Designing a nanobody against a DUF4174 protein

The target is a DUF4174 domain-containing protein from Cytophagales.

Target sequence: MEIPAPPLLDQYQWKNRLLLLYAPDEEDESYRNQSRELQKQERGLQQRDLLTFHIFGDKIVLPDGKILGQTDARDLRQHYVIPPKETAILLIGKDGGEKLRSRDLLTTERLFQTIDAMPMRRQEMREQE

Starting nanobody, numbered sequentially along the chain: QVQLVESGGGLVQAGGSLRLSCAASGRTFSTFTMGWFRQAPGKERESVAAINVVLGSTHYADSVKGRFTISRDNSKNTVYLQMNSLKPEDTAVYYCAAKNYLSVTGLDDIAYWGQGTQVTVSS

Co-folded model of the target and the binder:
Amino acid sequence: MEIPAPPLLDQYQWKNRLLLLYAPDEEDESYRNQSRELQKQERGLQQRDLLTFHIFGDKIVLPDGKILGQTDARDLRQHYVIPPKETAILLIGKDGGEKLRSRDLLTTERLFQTIDAMPMRRQEMREQE
Amino acid sequence: QVQLVESGGGLVQAGGSLRLSCAASGRTFSTFTMGWFRQAPGKERESVAAINVVLGSTHYADSVKGRFTISRDNSKNTVYLQMNSLKPEDTAVYYCAAKNYLSVTGLDDIAYWGQGTQVTVSS
Repeated sequence: MEIPAPPLLDQYQWKNRLLLLYAPDEEDESYRNQSRELQKQERGLQQRDLLTFHIFGDKIVLPDGKILGQTDARDLRQHYVIPPKETAILLIGKDGGEKLRSRDLLTTERLFQTIDAMPMRRQEMREQE
Repeated sequence: QVQLVESGGGLVQAGGSLRLSCAASGRTFSTFTMGWFRQAPGKERESVAAINVVLGSTHYADSVKGRFTISRDNSKNTVYLQMNSLKPEDTAVYYCAAKNYLSVTGLDDIAYWGQGTQVTVSS
């Protein structure tokens, strides 16, 4: 059974898929490598309605650039059980459920294959034709 | 998706100052780090300065520390490079650059480049 998304993420349910990027800080090497991978496929992320959240040890940077503080960052880490110093990427579906989790580099090929296999995504692609 | 337009280049005497501007249009909220590179004739393009437009952190090449200041005006989607105490070795084409993540030190993969603006510092 998938755990429901926390209230912070409710506004995105049924609108966007979410990438939650966890890292100790913005200069972490694994965060930079993962971000570089995602950057290569910015259009593909947009076509799949993906929004990226940056969850650092003491703050969250929301997709629109607003910053949330230490309490929100801690709560989001506790909800998904991510240690404060761990770098990880999580995929949250439009239904609010966690679909994929990796502590290693997640290629955009793997990410897109996961999303494109979902029934809701297949329906979206048919409607966009 | 993001377009970067530089302005403010020109000819200046050594010791003088110039202010470069880079206006971003398109999906500016998806662009988290902006900065400046420069390339002199016969040399590799090099990083000059970078700013995280969300968090405000900055990074400077050692050769420009104390002389150049990068800043932002988010209301205009514009980043500035104030260049003071200019030297002939600062002569180069200056390029605005942007990437879609928050690091200011990793400048390996730039998502968007401007067309460049010439800065010439005469002796």

Every structure here is a computer prediction, and every verdict on binding is inferred from those structures rather than measured.

What happens when the first mutant changes the nanobody's serine 103 to glutamate? This CDR3 serine hydrogen-bonds to the target's Glu27 and rests against Arg32. Predicted binding is much weaker, and the starting design remains the incumbent. The mutant has no reliable docked position, plausibly because the longer, negative side chain is repelled by Glu27.

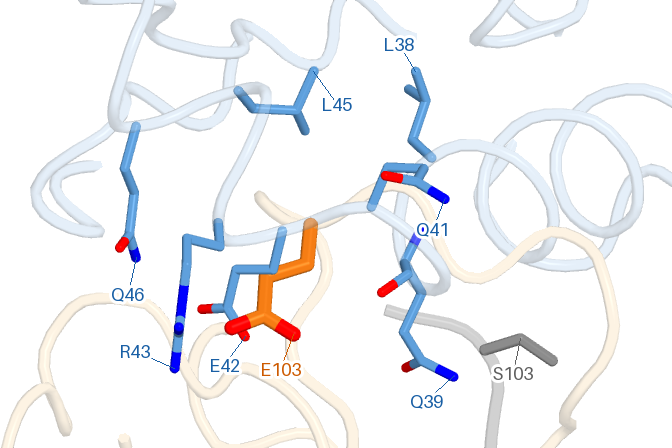
Serine 103 to glutamate, overlaid on the incumbent's pose near the target's Gln39, Glu42 and Gln46, with the old side chain gray, the new one orange and target residues blue. These views use one predicted model apiece and draw its polar contacts as dashes; the discussion ignores those that don't recur across predictions.

How about tyrosine 112 to histidine, at a CDR3 position that hydrogen-bonds to the target's Glu42? This mutant is a poorer predicted binder and is dropped. Histidine only grazes Glu42, probably because it lacks tyrosine's reach.

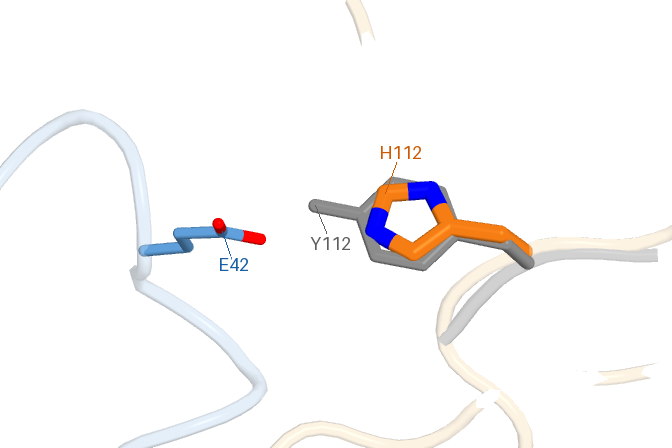
Tyrosine 112 to histidine, beside the target's Glu42.

The nanobody's Tyr101, in CDR3, lies along a target helix, touching Arg32, Ser35, Arg36 and Gln39. What does tyrosine 101 to tryptophan do? It makes a far poorer predicted binder, so the incumbent stays. No convincing complex emerges, which suggests that the double ring is too bulky for this spot.

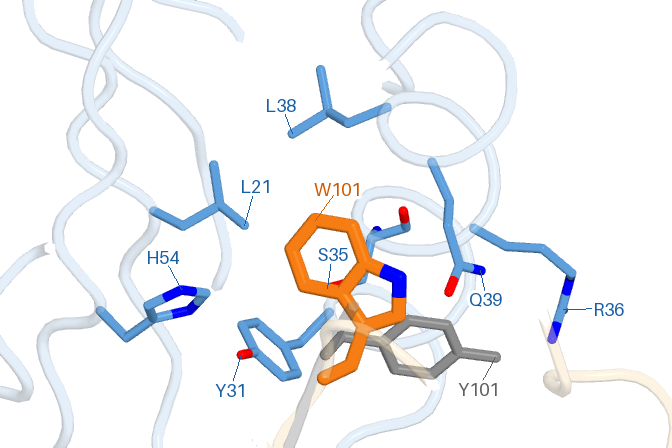
Tyrosine 101 to tryptophan, with the target's Tyr31, Ser35, Arg36 and Gln39.

What if threonine 105 to asparagine is paired with alanine 111 to threonine? In CDR3, Thr105 hydrogen-bonds to the target's Glu27 and Arg32, while Ala111 touches its Gln39. Predicted binding falls sharply, and neither edit is kept. The binding geometry becomes uncertain. Disturbing Thr105's hydrogen bonds could be the cause, but the effects of the two edits cannot be separated.

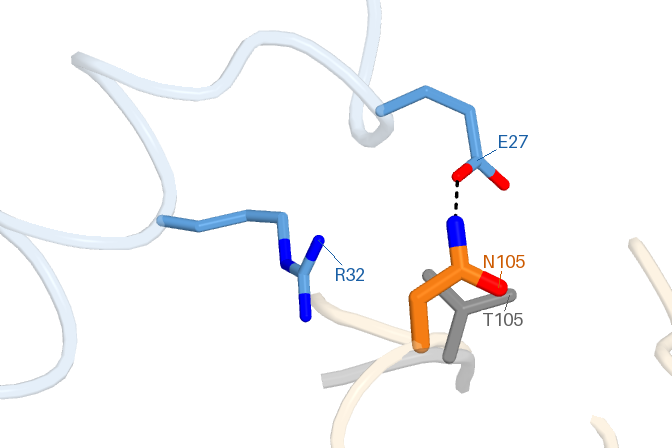
Threonine 105 to asparagine, with the target's Glu27 and Arg32.

The nanobody's Asp109, also in CDR3, forms a salt bridge with the target's Arg36 and a backbone hydrogen bond to Gln39. How does aspartate 109 to asparagine compare? Predicted binding is weaker, and the incumbent holds. Asparagine still touches Arg36 and keeps the backbone bond, but a neutral amide cannot form the salt bridge. The nanobody's Leu102 also loses its backbone bond to the target's Tyr31, and either loss may contribute.

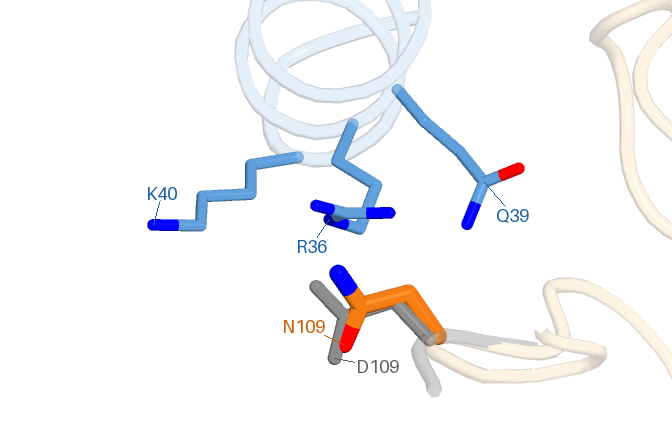
Aspartate 109 to asparagine, with the target's Arg36, Gln39 and Lys40.

What about threonine 105 to leucine, a lone edit to the residue bonded to the target's Glu27 and Arg32? The result is a much poorer predicted binder, which is set aside. It finds no dependable placement on the target. Leucine's side chain cannot hydrogen-bond, and together with the asparagine mutant this hints that the charged pair needs threonine's compact shape and hydroxyl.

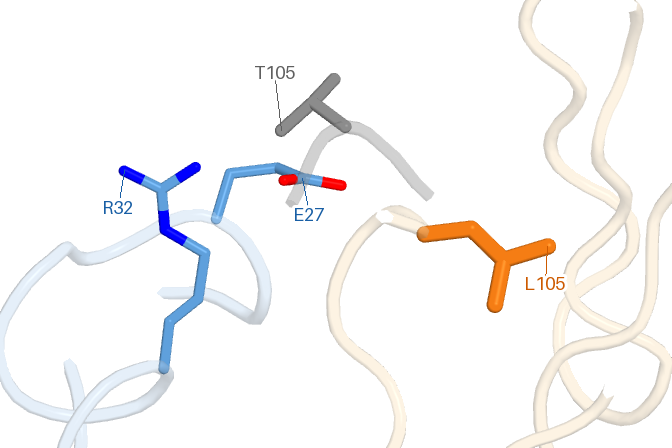
Threonine 105 to leucine, overlaid on the incumbent's pose beside the target's Glu27 and Arg32.

Back at the ring that lies against the target's Arg32, Ser35, Arg36 and Gln39, how does tyrosine 101 to aspartate fare? Predicted binding is far weaker, leaving the incumbent unchanged. Despite the nearby arginines, no trustworthy arrangement appears. Perhaps the carboxylate is costly to bury and offers too little nonpolar surface to the helix.

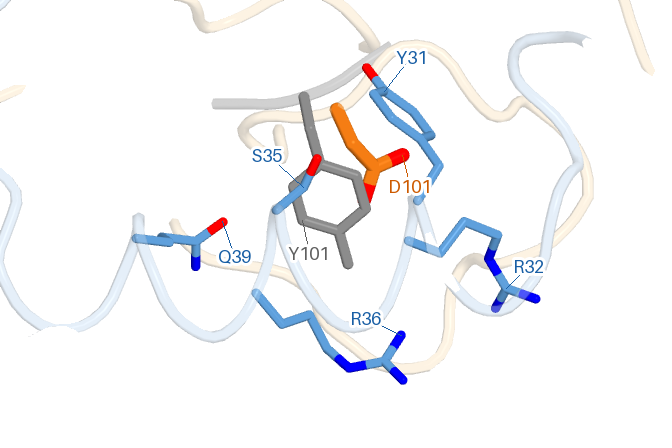
Tyrosine 101 to aspartate, with the target's Arg32, Ser35, Arg36 and Gln39.

And tyrosine 101 to threonine, replacing that same ring on the helix? This mutant is a better predicted binder and becomes the incumbent. Threonine touches only the target's Ser35 and Gln39. Elsewhere, the nanobody gives up Leu102's backbone bond to Tyr31, Asp109's salt bridge to Arg36 and Ala111's close contact with Gln39, so those are evidently dispensable here. The contacts do not explain the gain, though a small, branched, neutral residue may sit more comfortably against the helix.

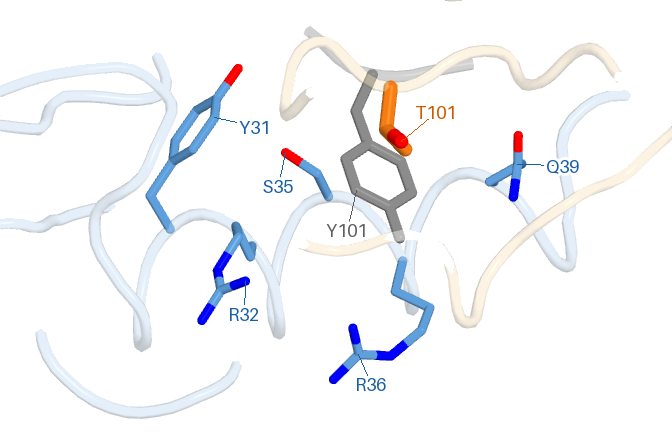
Tyrosine 101 to threonine, with the target's Arg32, Ser35, Arg36 and Gln39.

Over in CDR2, Val54 nestles against the target's Val61, Gly65 and Ile67. What comes of valine 54 to tyrosine? Predicted binding weakens greatly, and the valine stays. Tyrosine keeps only the Gly65 contact, suggesting that its ring cannot settle into the hydrophobic patch formed by Val61 and Ile67.

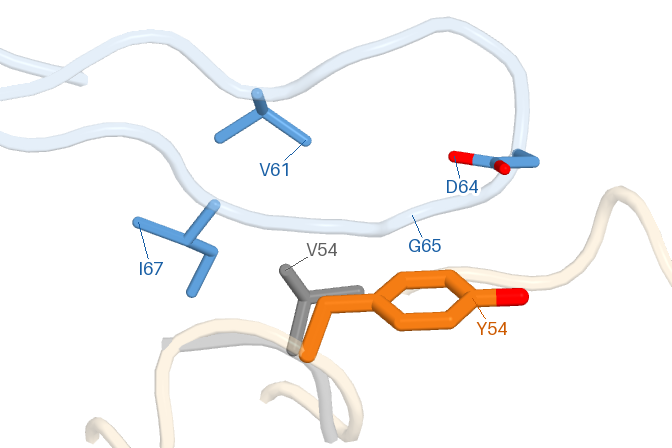
Valine 54 to tyrosine, with the target's Val61, Asp64, Gly65 and Ile67.

The incumbent's Ala111 now just brushes the target's Gln39. What is the effect of alanine 111 to valine? Predicted binding is stronger, and this mutant takes over as incumbent. Valine sits firmly against Gln39, its extra methyl groups probably filling the gap that alanine leaves.

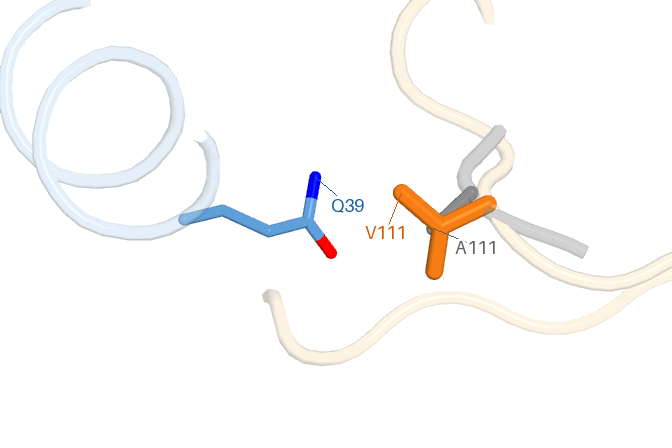
Alanine 111 to valine, beside the target's Gln39.

Next door in CDR3, Ile110 makes no lasting contact with the target. How does isoleucine 110 to phenylalanine turn out? It gives a better predicted binder and is carried forward. Phenylalanine has no lasting target contact either, so the interface offers no direct explanation. It may help support the loop's shape.

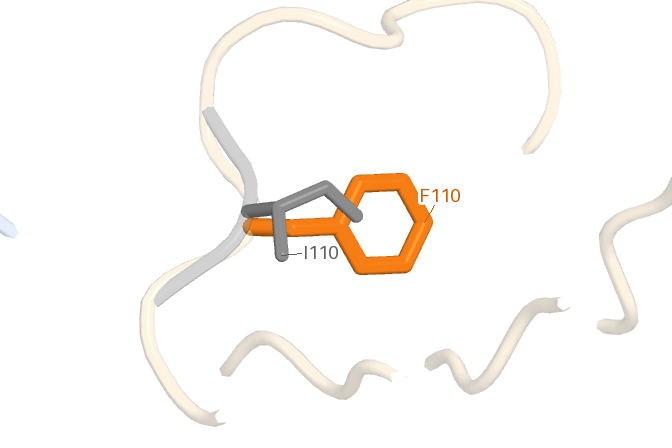
Isoleucine 110 to phenylalanine, with no target residue near enough to draw.

With Val111 and Phe110 in place, what does valine 54 to tyrosine do at the target's Val61, Gly65 and Ile67? The mutant is a poorer predicted binder and is discarded. Again only the Gly65 contact survives, pointing to the same mismatch in shape. The nanobody's Ser30 gains a hydrogen bond to the target's Glu42, while its Thr105 loses a backbone bond to Glu27.

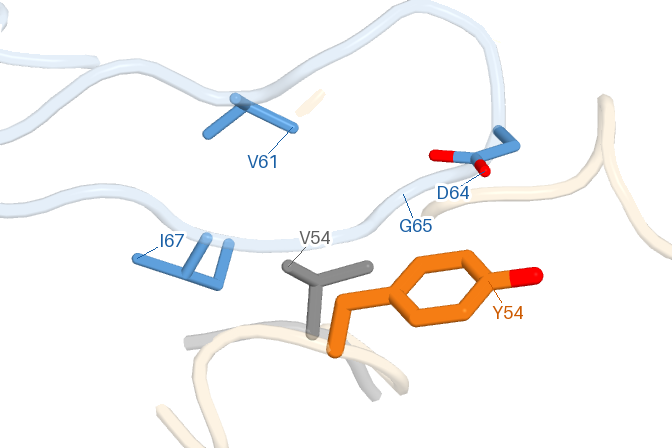
Valine 54 to tyrosine in the current incumbent, with the target's Val61, Gly65 and Ile67.

What about serine 57 to histidine together with asparagine 100 to arginine? Ser57, in CDR2, hydrogen-bonds to the target's Glu26. Asn100, in CDR3, bonds to its Glu42 and, through the backbone, to Gln39. Predicted binding is stronger, and both edits join the incumbent. Histidine preserves the Glu26 bond. Arginine keeps the Gln39 bond, adds one to that residue's backbone and forms a salt bridge with Glu42, although the nanobody's Leu55 slips off the target's Val61. The charge pairing is an appealing explanation, but neither edit is tested alone.

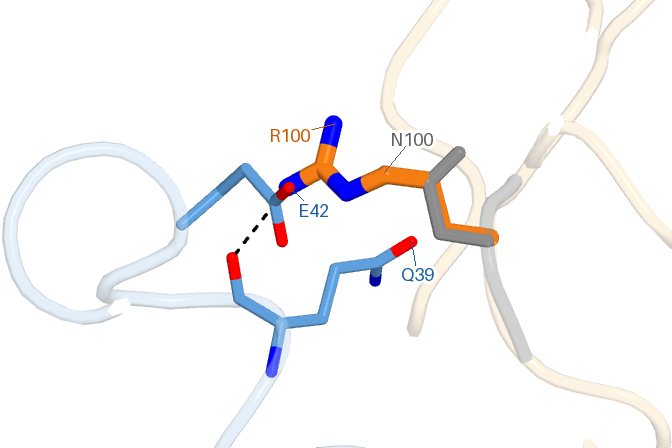
Asparagine 100 to arginine, with the target's Gln39 and Glu42.

How does the nanobody respond to phenylalanine 29 to tyrosine plus aspartate 109 to proline? Phe29, in CDR1, skims the target's Asp64, while Asp109 touches Arg36 and makes its backbone bond to Gln39. This is a far poorer predicted binder, so both edits are dropped. Tyrosine lightly brushes the target's Pro63, Asp64 and Gly65, and proline retains the aspartate's contacts, leaving the decline unexplained. Proline might strain CDR3 or miss the charge near Arg36, but either edit could be responsible.

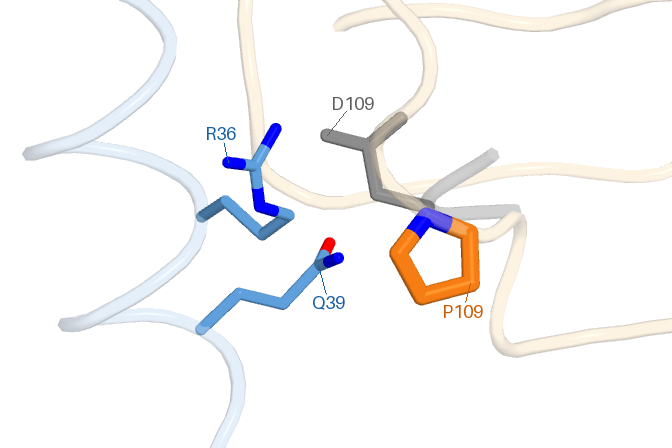
Aspartate 109 to proline, with the target's Arg36 and Gln39.

What follows from histidine 57 to serine with threonine 101 to tyrosine, restoring two starting residues? His57 bonds to the target's Glu26, and Thr101 rests on its Ser35 and Gln39. Predicted binding is much weaker, and the incumbent stands. Serine keeps the Glu26 bond, tyrosine reaches Arg36, the nanobody's Asp109 regains its salt bridge and its Leu55 meets Lys59. However, its Phe32 leaves the target's Gly65, Val54 leaves Val61, and Thr105 loses its backbone bond to Glu27. The ring may shift the whole nanobody, consistent with the earlier preference for threonine, though the serine could share the blame.

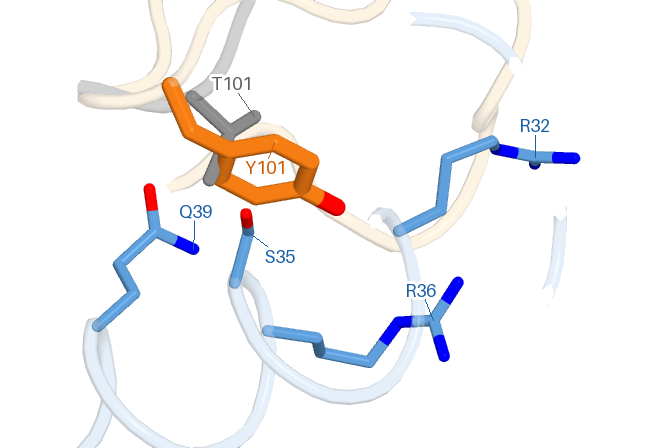
Threonine 101 to tyrosine, with the target's Arg32, Ser35, Arg36 and Gln39.

What does threonine 101 to serine do where the nanobody meets the target's Ser35 and Gln39? It yields a much poorer predicted binder, so threonine is retained. Serine scarcely reaches either residue, and a new contact between the nanobody's Leu55 and the target's Lys59 does not compensate. Since both side chains carry a hydroxyl, threonine's methyl group probably provides the snug fit.

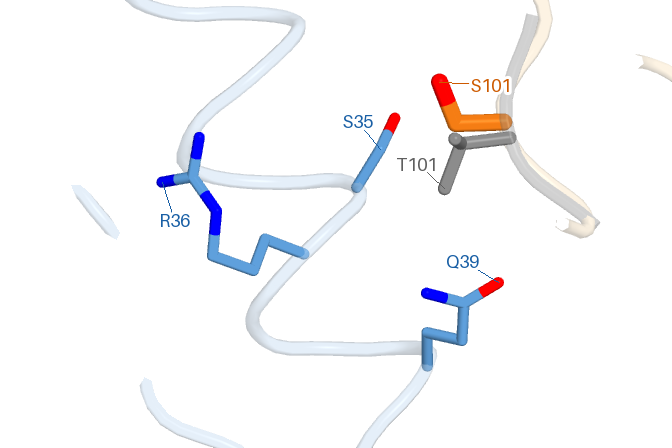
Threonine 101 to serine, with the target's Ser35, Arg36 and Gln39.

The best design overall carries His57, Arg100, Thr101, Phe110 and Val111. It is a far better predicted binder than the start, with a confidently modelled interface.

Final sequence: QVQLVESGGGLVQAGGSLRLSCAASGRTFSTFTMGWFRQAPGKERESVAAINVVLGHTHYADSVKGRFTISRDNSKNTVYLQMNSLKPEDTAVYYCAAKRTLSVTGLDDFVYWGQGTQVTVSS

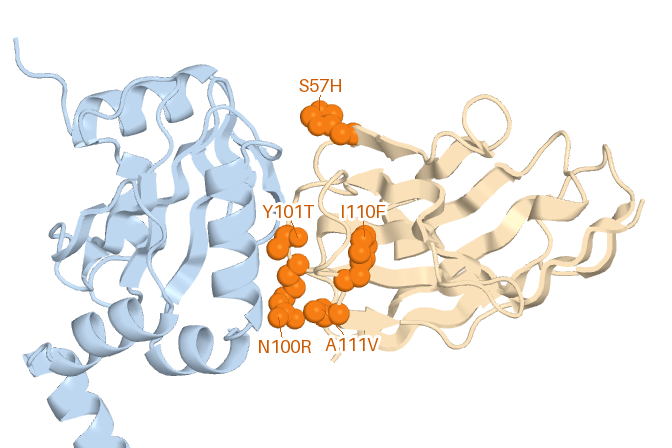
The final complex, with the target pale blue, the nanobody pale orange and the side chains that differ from the start as orange spheres.

The predictions favor a nanobody whose CDR3 fits closely along the target helix bearing Ser35, Arg36 and Gln39. Position 101 does best with threonine, ahead of serine, aspartate and the large aromatics. Valine suits position 111 against Gln39, and phenylalanine helps at 110 without steady target contact.

Around the target's charged residues, they favor small hydroxyl side chains at 103 and 105 for Glu27 and Arg32, and aspartate at 109 near Arg36, which the nanobody's unedited Asp108 also engages. Arg100 facing Glu42 and His57 facing Glu26 are supported as a pair, and tyrosine is preferred to histidine at 112.

On the hydrophobic side, the models place a compact Val54 on the target's Val61 and Ile67, with the unedited Leu55 on Ile67 and Leu102 on His54, Phe56 and Val61. The edits they most clearly disfavor are a bulky ring at 54 or 101, a negative charge at 101 or 103, and a greasy side chain at 105.